Biochemist: The target is a DUF4357 domain-containing protein from Bacilli, possibly just one domain of it: MIVGTLGYRVFVPMVKKVEQDLSDDHSTYLYLKRKTKKSNRTVEAICERTSEGFVVLEGSCVEVIDSPVIPASLQELRKELIEANVIRNGILQEKQLFSSPSYAAAFVLGMNTNGRTDWRDKNGRTLKELEELIDE

The starting binder is a nanobody: QVQLQESGGGLVQAGGSLRLSCAASGITVSNSLLAWYRQTPGKQRERIAIITGGGDIDYVDSVKGRFTISRDDAKNTMYLQMNSLIPEDTAVYYCNLVSFSSPPFSDFWGRGTQVTVSS

Here is the predicted structure of the unmutated complex.
């Protein structure tokens, strides 16, 4: 009874694609929009929460500034991705996996930050708000 | 309800030009992340051009210098100017909008328009 399966728009629901996510655990999109203090630029980014972490998706903005105040490992990663043209014109060309929402936010913003308040679901609720609902 | 409608596709000879339009309703294109994708049979959809809400623009190498993405906020429409077309550009072209300004934050897609480039 699977023939003619309905439901999903071509892209949004089928972003889960080939991996089939036999145990899809929170494969949901989170959105970030924030103006950075140093450059006064608006950074817009999308990540997908998965069982492995927070995957910043291609097409996300990455603020590229000199001497960002972020963990050294993120500074090194950003340099490598810029040199490889994976970050090009301030835009990410390939997915990047991070272990925490704060690392994902710092990666795109070029500043240390609280990712639990930066990343929001489609309804505008922050990760902090969503986690507080669960903890009740 | 949000709708995106592509137009401007069709058959064109190699070396020719087309301009694709993506008219939005139910949502504004201003300050949105906008992109064009294309898909050929048997392949995954490929993002070929993007313009961010802040105005940053990028293209994949295969179209850089030939294609130009733009938007007209007054007409609530995004465009893709396609010059120097080659048969490899034959695909279904989709517009994509991601809203970051007000809920619902989501990405929206048009139905696609066929572009066929003949030799």
């Amino acid at each position: 009874m699977i023939v003619g399966t309905l439901g999903y728009r071509v892209f949004v629901p089928m972003v889960k694609k080939v991996e089939q996510d036999l145990s899809d655990d929170h494969s949901t999109y989170l959105y970030l929009k924030r103006k950075t203090k140093k450059s006064n630029r608006t950074v817009e980014a999308i990540c997908e929460r998965t069982s492995e972490g927070f995957v910043v998706l291609e097409g996300s903005c990455v603020e590229v500034i000199d001497s960002p105040v972020i963990p050294a490992s993120l500074q090194e990663l950003r340099k490598e991705l810029i040199e490889a043209n994976v970050i090009r014109n301030g835009i990410l060309q390939e997915k990047q996996l991070f272990s925490s929402p704060s690392y994902a936010a710092a990666f795109v913003l070029g500043m240390n930050t609280n990712g639990r308040t930066d990343w929001r679901d489609k309804n505008g609720r922050t990760l902090k708000e969503l986690e507080e609902l669960i903890d009740e | 309800q949000v709708q995106l409608q592509e137009s401007g596709g069709g058959l064109v000879q190699a070396g020719g030009s087309l301009r694709l339009s993506c008219a939005a309703s139910g949502i504004t294109v201003s300050n949105s992340l906008l992109a064009w994708y294309r898909q050929t049979p048997g392949k995954q959809r490929e993002r070929i051009a993007i313009i961010t809400g802040g105005g940053d623009i990028d293209y994949v190498d295969s179209v850089k210098g030939r294609f130009t993405i733009s938007r007209d906020d007054a007409k609530n429409t995004m465009y893709l100017q396609m010059n120097s077309l080659i048969p490899e550009d034959t695909a279904v072209y989709y517009c994509n909008l991601v809203s970051f300004s007000s809920p619902p934050f989501s990405d929206f897609w048009g139905r696609g328009t066929q572009v066929t480039v003949s030799s």

Numbering each chain sequentially, how does it sit?

Structural biologist: The nanobody's CDR2 rests Ile50 and Thr52 against target Ile91, while its Asp56 and Asp58 form salt bridges with target Arg41 and Arg88. In CDR3, Phe100 lies across the target strands carrying Tyr31 and Ile46, and Pro103 and Phe105 meet the target loop from Arg120 to Gly124. All structures and binding effects here are computed, with none tested experimentally.

Biochemist: What does Ile50Asp do in CDR2?

Structural biologist: It is predicted to be very harmful. Ile50 lies against target Gly59 and Ile91, and with aspartate no reliable binding arrangement emerges. Burying a charge on that nonpolar patch is probably costly.

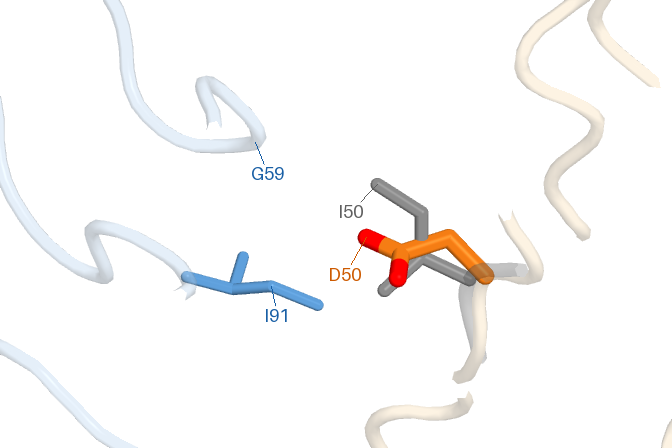
Ile50Asp overlaid on the earlier pose near Gly59 and Ile91, with the old side chain gray, the new one orange and target residues blue. Each close-up shows one of several predicted models, with close polar atoms joined by dashes; some don't hold up in repeat predictions, and the text doesn't count them.

Biochemist: And Asp107Gln, in CDR3?

Structural biologist: That is predicted to boost binding, so it becomes the working design. Aspartate grazes target Tyr31, and glutamine also brushes Tyr29. The binder's Phe100 gains a backbone hydrogen bond to target Lys33, so the benefit may be indirect.

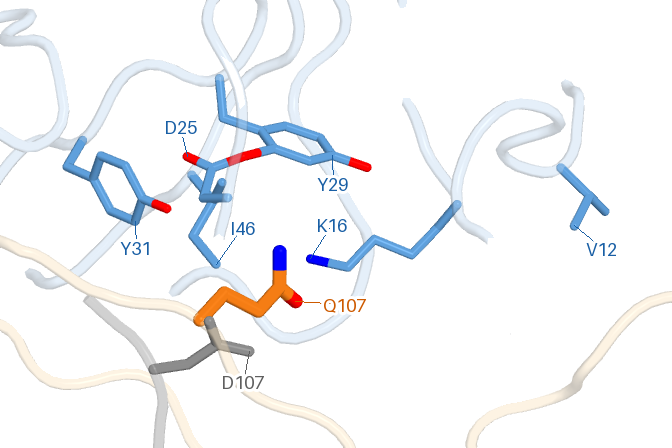
Asp107Gln with target Tyr29, Tyr31 and Ile46.

Biochemist: What about Thr52Ser, Asp58Arg and Phe100Lys together?

Structural biologist: They are predicted to diminish binding sharply, with no dependable placement. Serine lacks threonine's methyl near target Cys61 and Ile91, arginine would face the like-charged Arg88, and lysine removes the ring covering the target strands. Any of these could contribute.

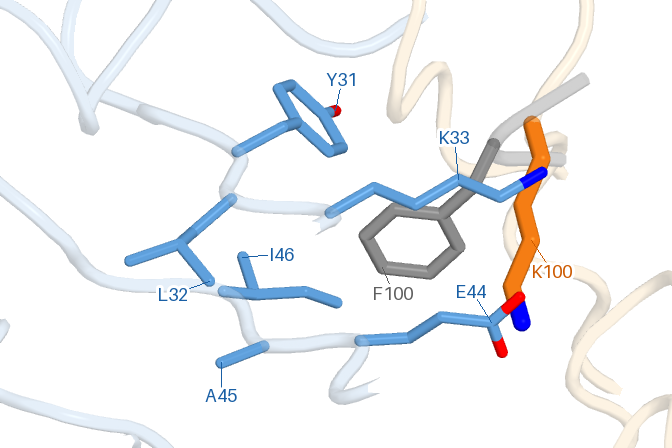
Phe100Lys superimposed on the earlier pose, near target Tyr31, Lys33 and Ile46.

Biochemist: How does Pro103Tyr fare in CDR3?

Structural biologist: It is predicted to be harmful. Tyrosine keeps proline's contacts with target Asn123 and Gly124, but the binder's Phe105 loses side-chain contact with Arg120 and Lys122. Proline's rigidity may hold the loop in shape for that neighbor.

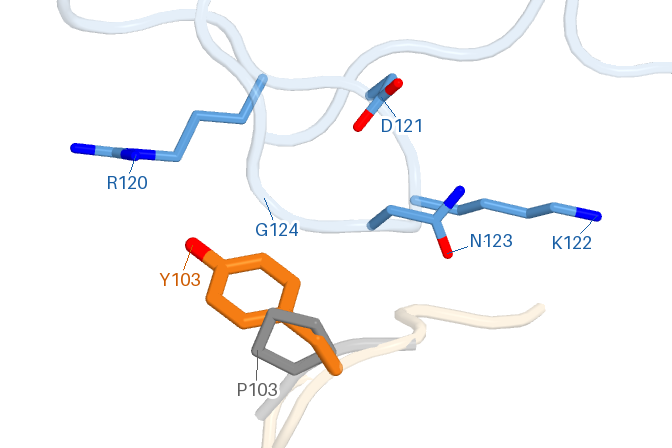
Pro103Tyr beside the target loop from Arg120 to Gly124.

Biochemist: Further along CDR3, Phe108Met?

Structural biologist: This mutation is predicted to be harmless, though it offers no gain and is not kept. Neither side chain touches the target consistently, which likely explains the indifference.

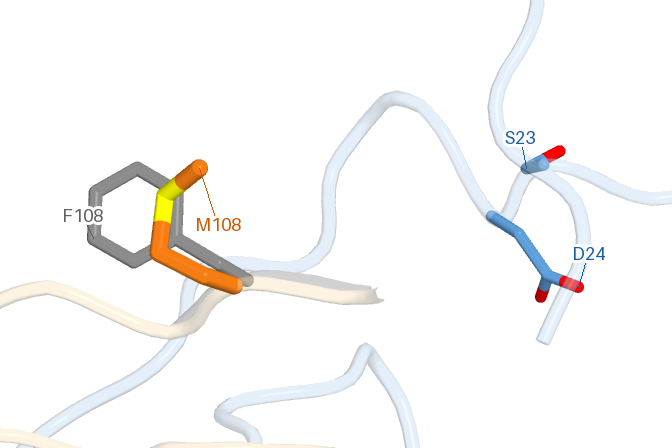
Phe108Met with target Ser23 and Asp24.

Biochemist: Suppose Asp58Tyr, Phe100Lys and Phe105Asp are combined?

Structural biologist: The set is predicted to be severely harmful, and the binder's position becomes uncertain. It removes the charge that pairs with target Arg88 and swaps both rings contacting target Tyr31 for charged groups. This design cannot separate those effects.

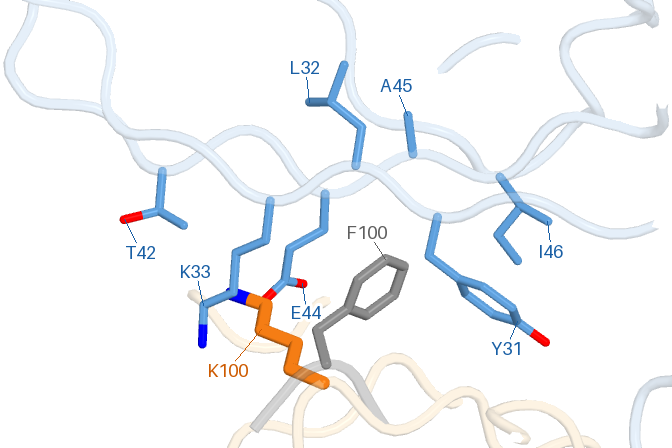
Phe100Lys laid onto the earlier pose, with target Tyr31, Glu44 and Ile46.

Biochemist: What happens with Phe105Trp?

Structural biologist: It is predicted to diminish binding. Like phenylalanine, tryptophan contacts target Tyr31, Arg120 and Lys122 and makes a backbone-to-backbone hydrogen bond with Lys122. The contacts leave the decline unexplained.

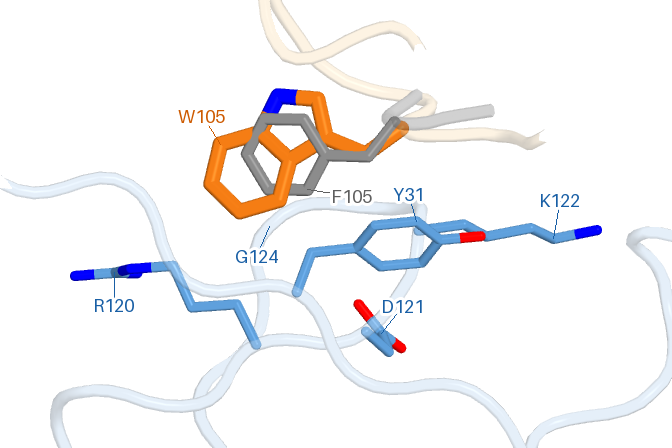
Phe105Trp among target Tyr31, Arg120 and Lys122.

Biochemist: And Ile50Val with Asp58Glu and Phe100Trp?

Structural biologist: Together they are predicted to be highly harmful, yielding no trustworthy complex. Valine offers less surface to target Ile91, glutamate lengthens the acid facing Arg88, and tryptophan enlarges the ring on the strands. Each preserves its chemical class, so shape probably matters, though I cannot say at which position.

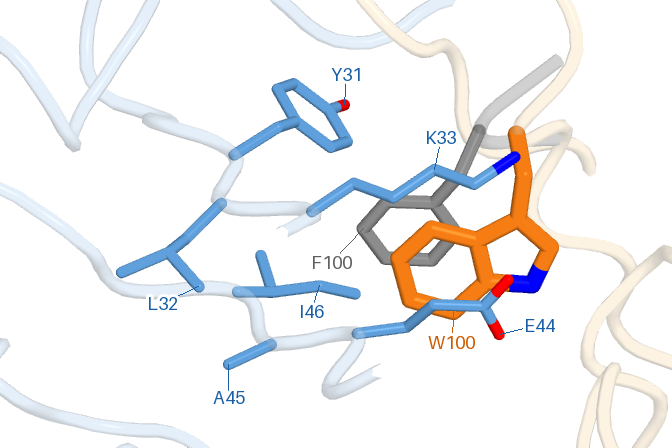
Phe100Trp placed on the earlier pose, near target Tyr31, Ala45 and Ile46.

Biochemist: Within CDR3, what about Pro103Lys, Phe105Leu and Phe108Thr?

Structural biologist: That combination is predicted to diminish binding. Lys103 gives up proline's hold on target Asn123 and Gly124. Leu105 keeps Tyr31 and the backbone bond to Lys122, but no longer nestles against Arg120 and Lys122. Position 108 still makes no lasting contact. The binder's Val98 also leaves target Ile46, and Phe100 loses its bond to Lys33, suggesting a general loosening of CDR3.

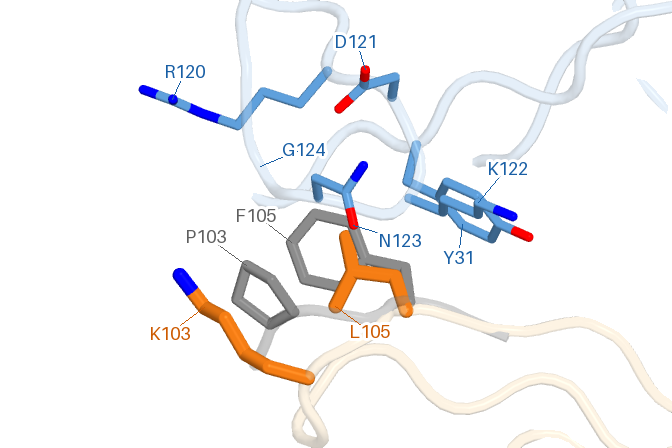
Phe105Leu and Pro103Lys with target Tyr31 and the loop from Arg120 to Gly124.

Biochemist: Back in CDR2, Asp56Ser?

Structural biologist: It is predicted to be harmful. The salt bridge with target Arg41 disappears, and serine only skims Asn89 and Ile91. A negative charge appears valuable here.

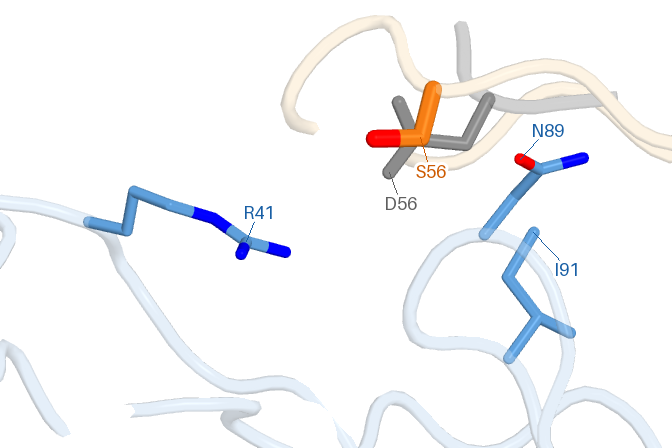
Asp56Ser near target Arg41, Asn89 and Ile91.

Biochemist: How do Ile57Arg, Tyr59Gln and Phe105Trp do together?

Structural biologist: They are predicted to diminish binding greatly, and the binder shifts on the target. Position 57 still grazes target Asn89 and Ile91, and position 59 keeps its backbone bond to Arg88. Trp105 retains its backbone bond to Lys122 but loses side-chain contact there. Phe105Trp alone costs less, so the CDR2 mutations probably add to the damage.

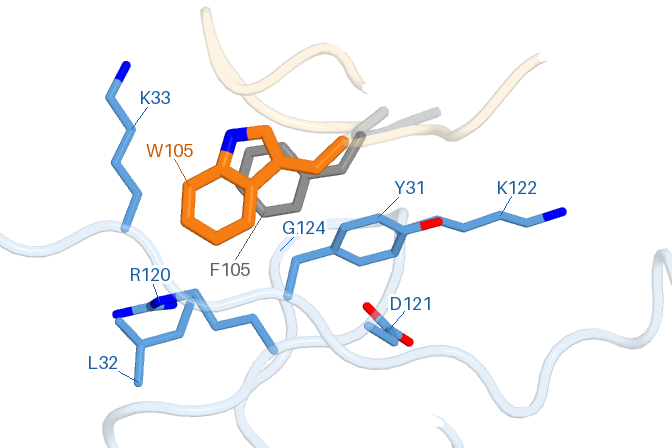
Phe105Trp with target Tyr31, Arg120 and Lys122.

Biochemist: What does Asp58Tyr do by itself?

Structural biologist: Alone, it is predicted to be very harmful, leaving no convincing way to dock. Aspartate pairs with target Arg88 and hydrogen-bonds to Asn89 and Gln93. A bulky, neutral ring presumably cannot reproduce that network.

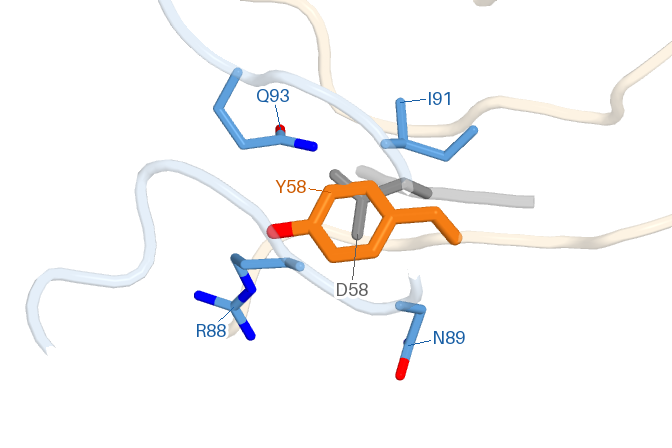
Asp58Tyr near target Arg88, Asn89 and Gln93.

Biochemist: And Phe100Trp by itself?

Structural biologist: It is predicted to diminish binding. Tryptophan keeps target Glu44, Ala45 and Ile46, but abandons Tyr31, Leu32 and Lys33 and reaches Gly59. The binder moves, and its Pro103 leaves target Asn123 and Gly124. The larger ring seemingly cannot fit across both strands.

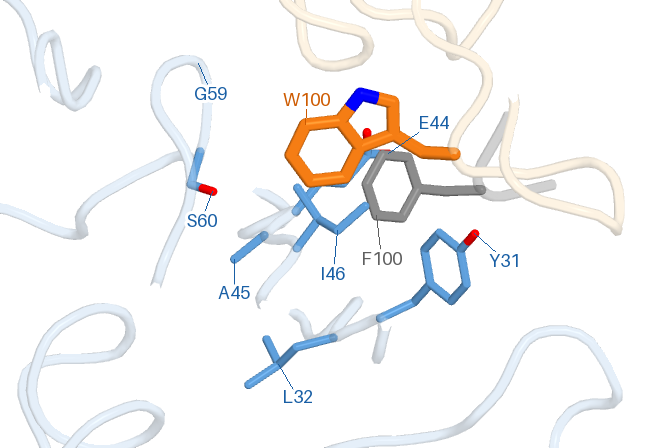
Phe100Trp with target Tyr31, Glu44, Ile46 and Gly59.

Biochemist: What about Thr52Glu in CDR2?

Structural biologist: This one is predicted to be strongly harmful, with no credible bound structure. Threonine tucks against target Cys61 and Ile91, a spot that is probably too tight and nonpolar for a long, charged side chain.

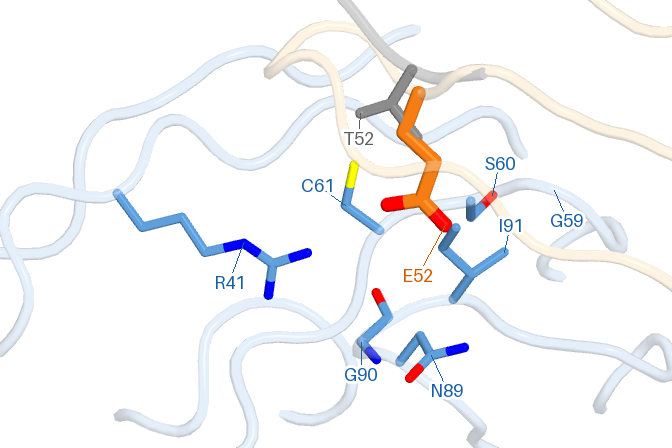
Thr52Glu overlaid on the earlier pose, near target Cys61 and Ile91.

Biochemist: How does Ile50Leu compare?

Structural biologist: It is predicted to be harmful. Leucine still meets target Gly59 and Ile91, but the binder's Thr52 loses Cys61. Being hydrophobic seems insufficient here, and isoleucine's branching may help seat its neighbor.

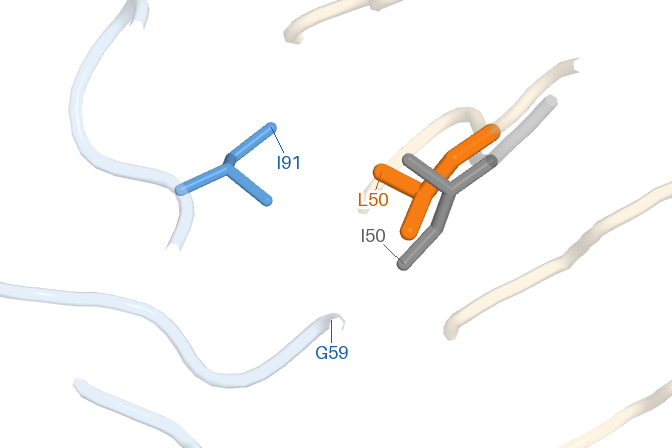
Ile50Leu against target Gly59 and Ile91.

Biochemist: And Leu33Arg in CDR1, with Asp56Glu and Gln107Asp?

Structural biologist: They are predicted to boost binding greatly, giving a new working design. Where leucine merely brushes target Gly59, arginine lies against it and hydrogen-bonds to its backbone. Glu56 preserves the salt bridge to Arg41. The restored Asp107 skims target His26, Tyr29 and Tyr31, and the binder's Phe100 loses its bond to Lys33. Meanwhile, framework Tyr37 gains a hydrogen bond to target Glu58, and framework Arg47 a salt bridge with it. The new contacts around Glu58 and Gly59 plausibly explain the gain, but no single mutation can take the credit.

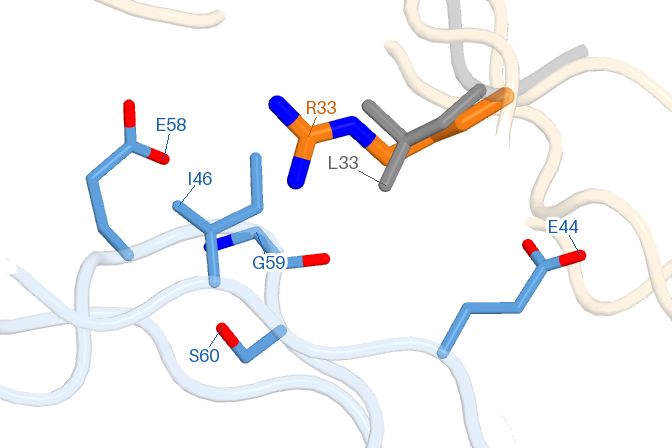
Leu33Arg near target Glu58, Gly59 and Ser60.

Biochemist: Which design is best overall?

Structural biologist: That one, which differs from the start only by Leu33Arg and Asp56Glu. Its interface is modeled with confidence, and it is predicted to bind far better than the starting nanobody.

Its sequence is: QVQLQESGGGLVQAGGSLRLSCAASGITVSNSRLAWYRQTPGKQRERIAIITGGGEIDYVDSVKGRFTISRDDAKNTMYLQMNSLIPEDTAVYYCNLVSFSSPPFSDFWGRGTQVTVSS

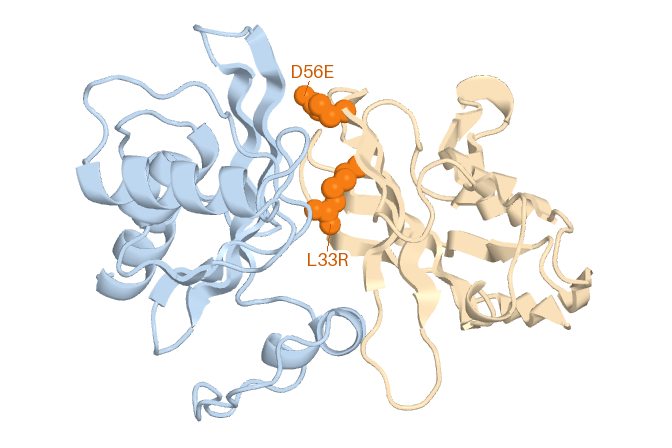
The whole final complex, with the target pale blue, the binder pale orange and side chains that differ from the start as orange spheres.

Biochemist: So what does this target want from a binder?

Structural biologist: In CDR2, the predictions favor acids facing the target's arginines: aspartate at 58 for Arg88, and aspartate or glutamate at 56 for Arg41. Beside them, they favor the compact, branched Ile50 and Thr52 against target Ile91. In CDR3, they favor phenylalanine at 100 and 105, covering the strands and the Arg120 loop, with proline at 103. The best design adds Arg33 at the backbone of target Gly59, with framework Tyr37 and Arg47 engaging target Glu58. Position 108 tolerates methionine, and glutamine at 107 helps in the starting background, though the best design does without it.

The predictions argue against putting acids at 50 or 52, removing the charge at 56 or 58, or replacing Pro103. Even similar residues, such as leucine at 50 or tryptophan at 100 or 105, are expected to weaken binding.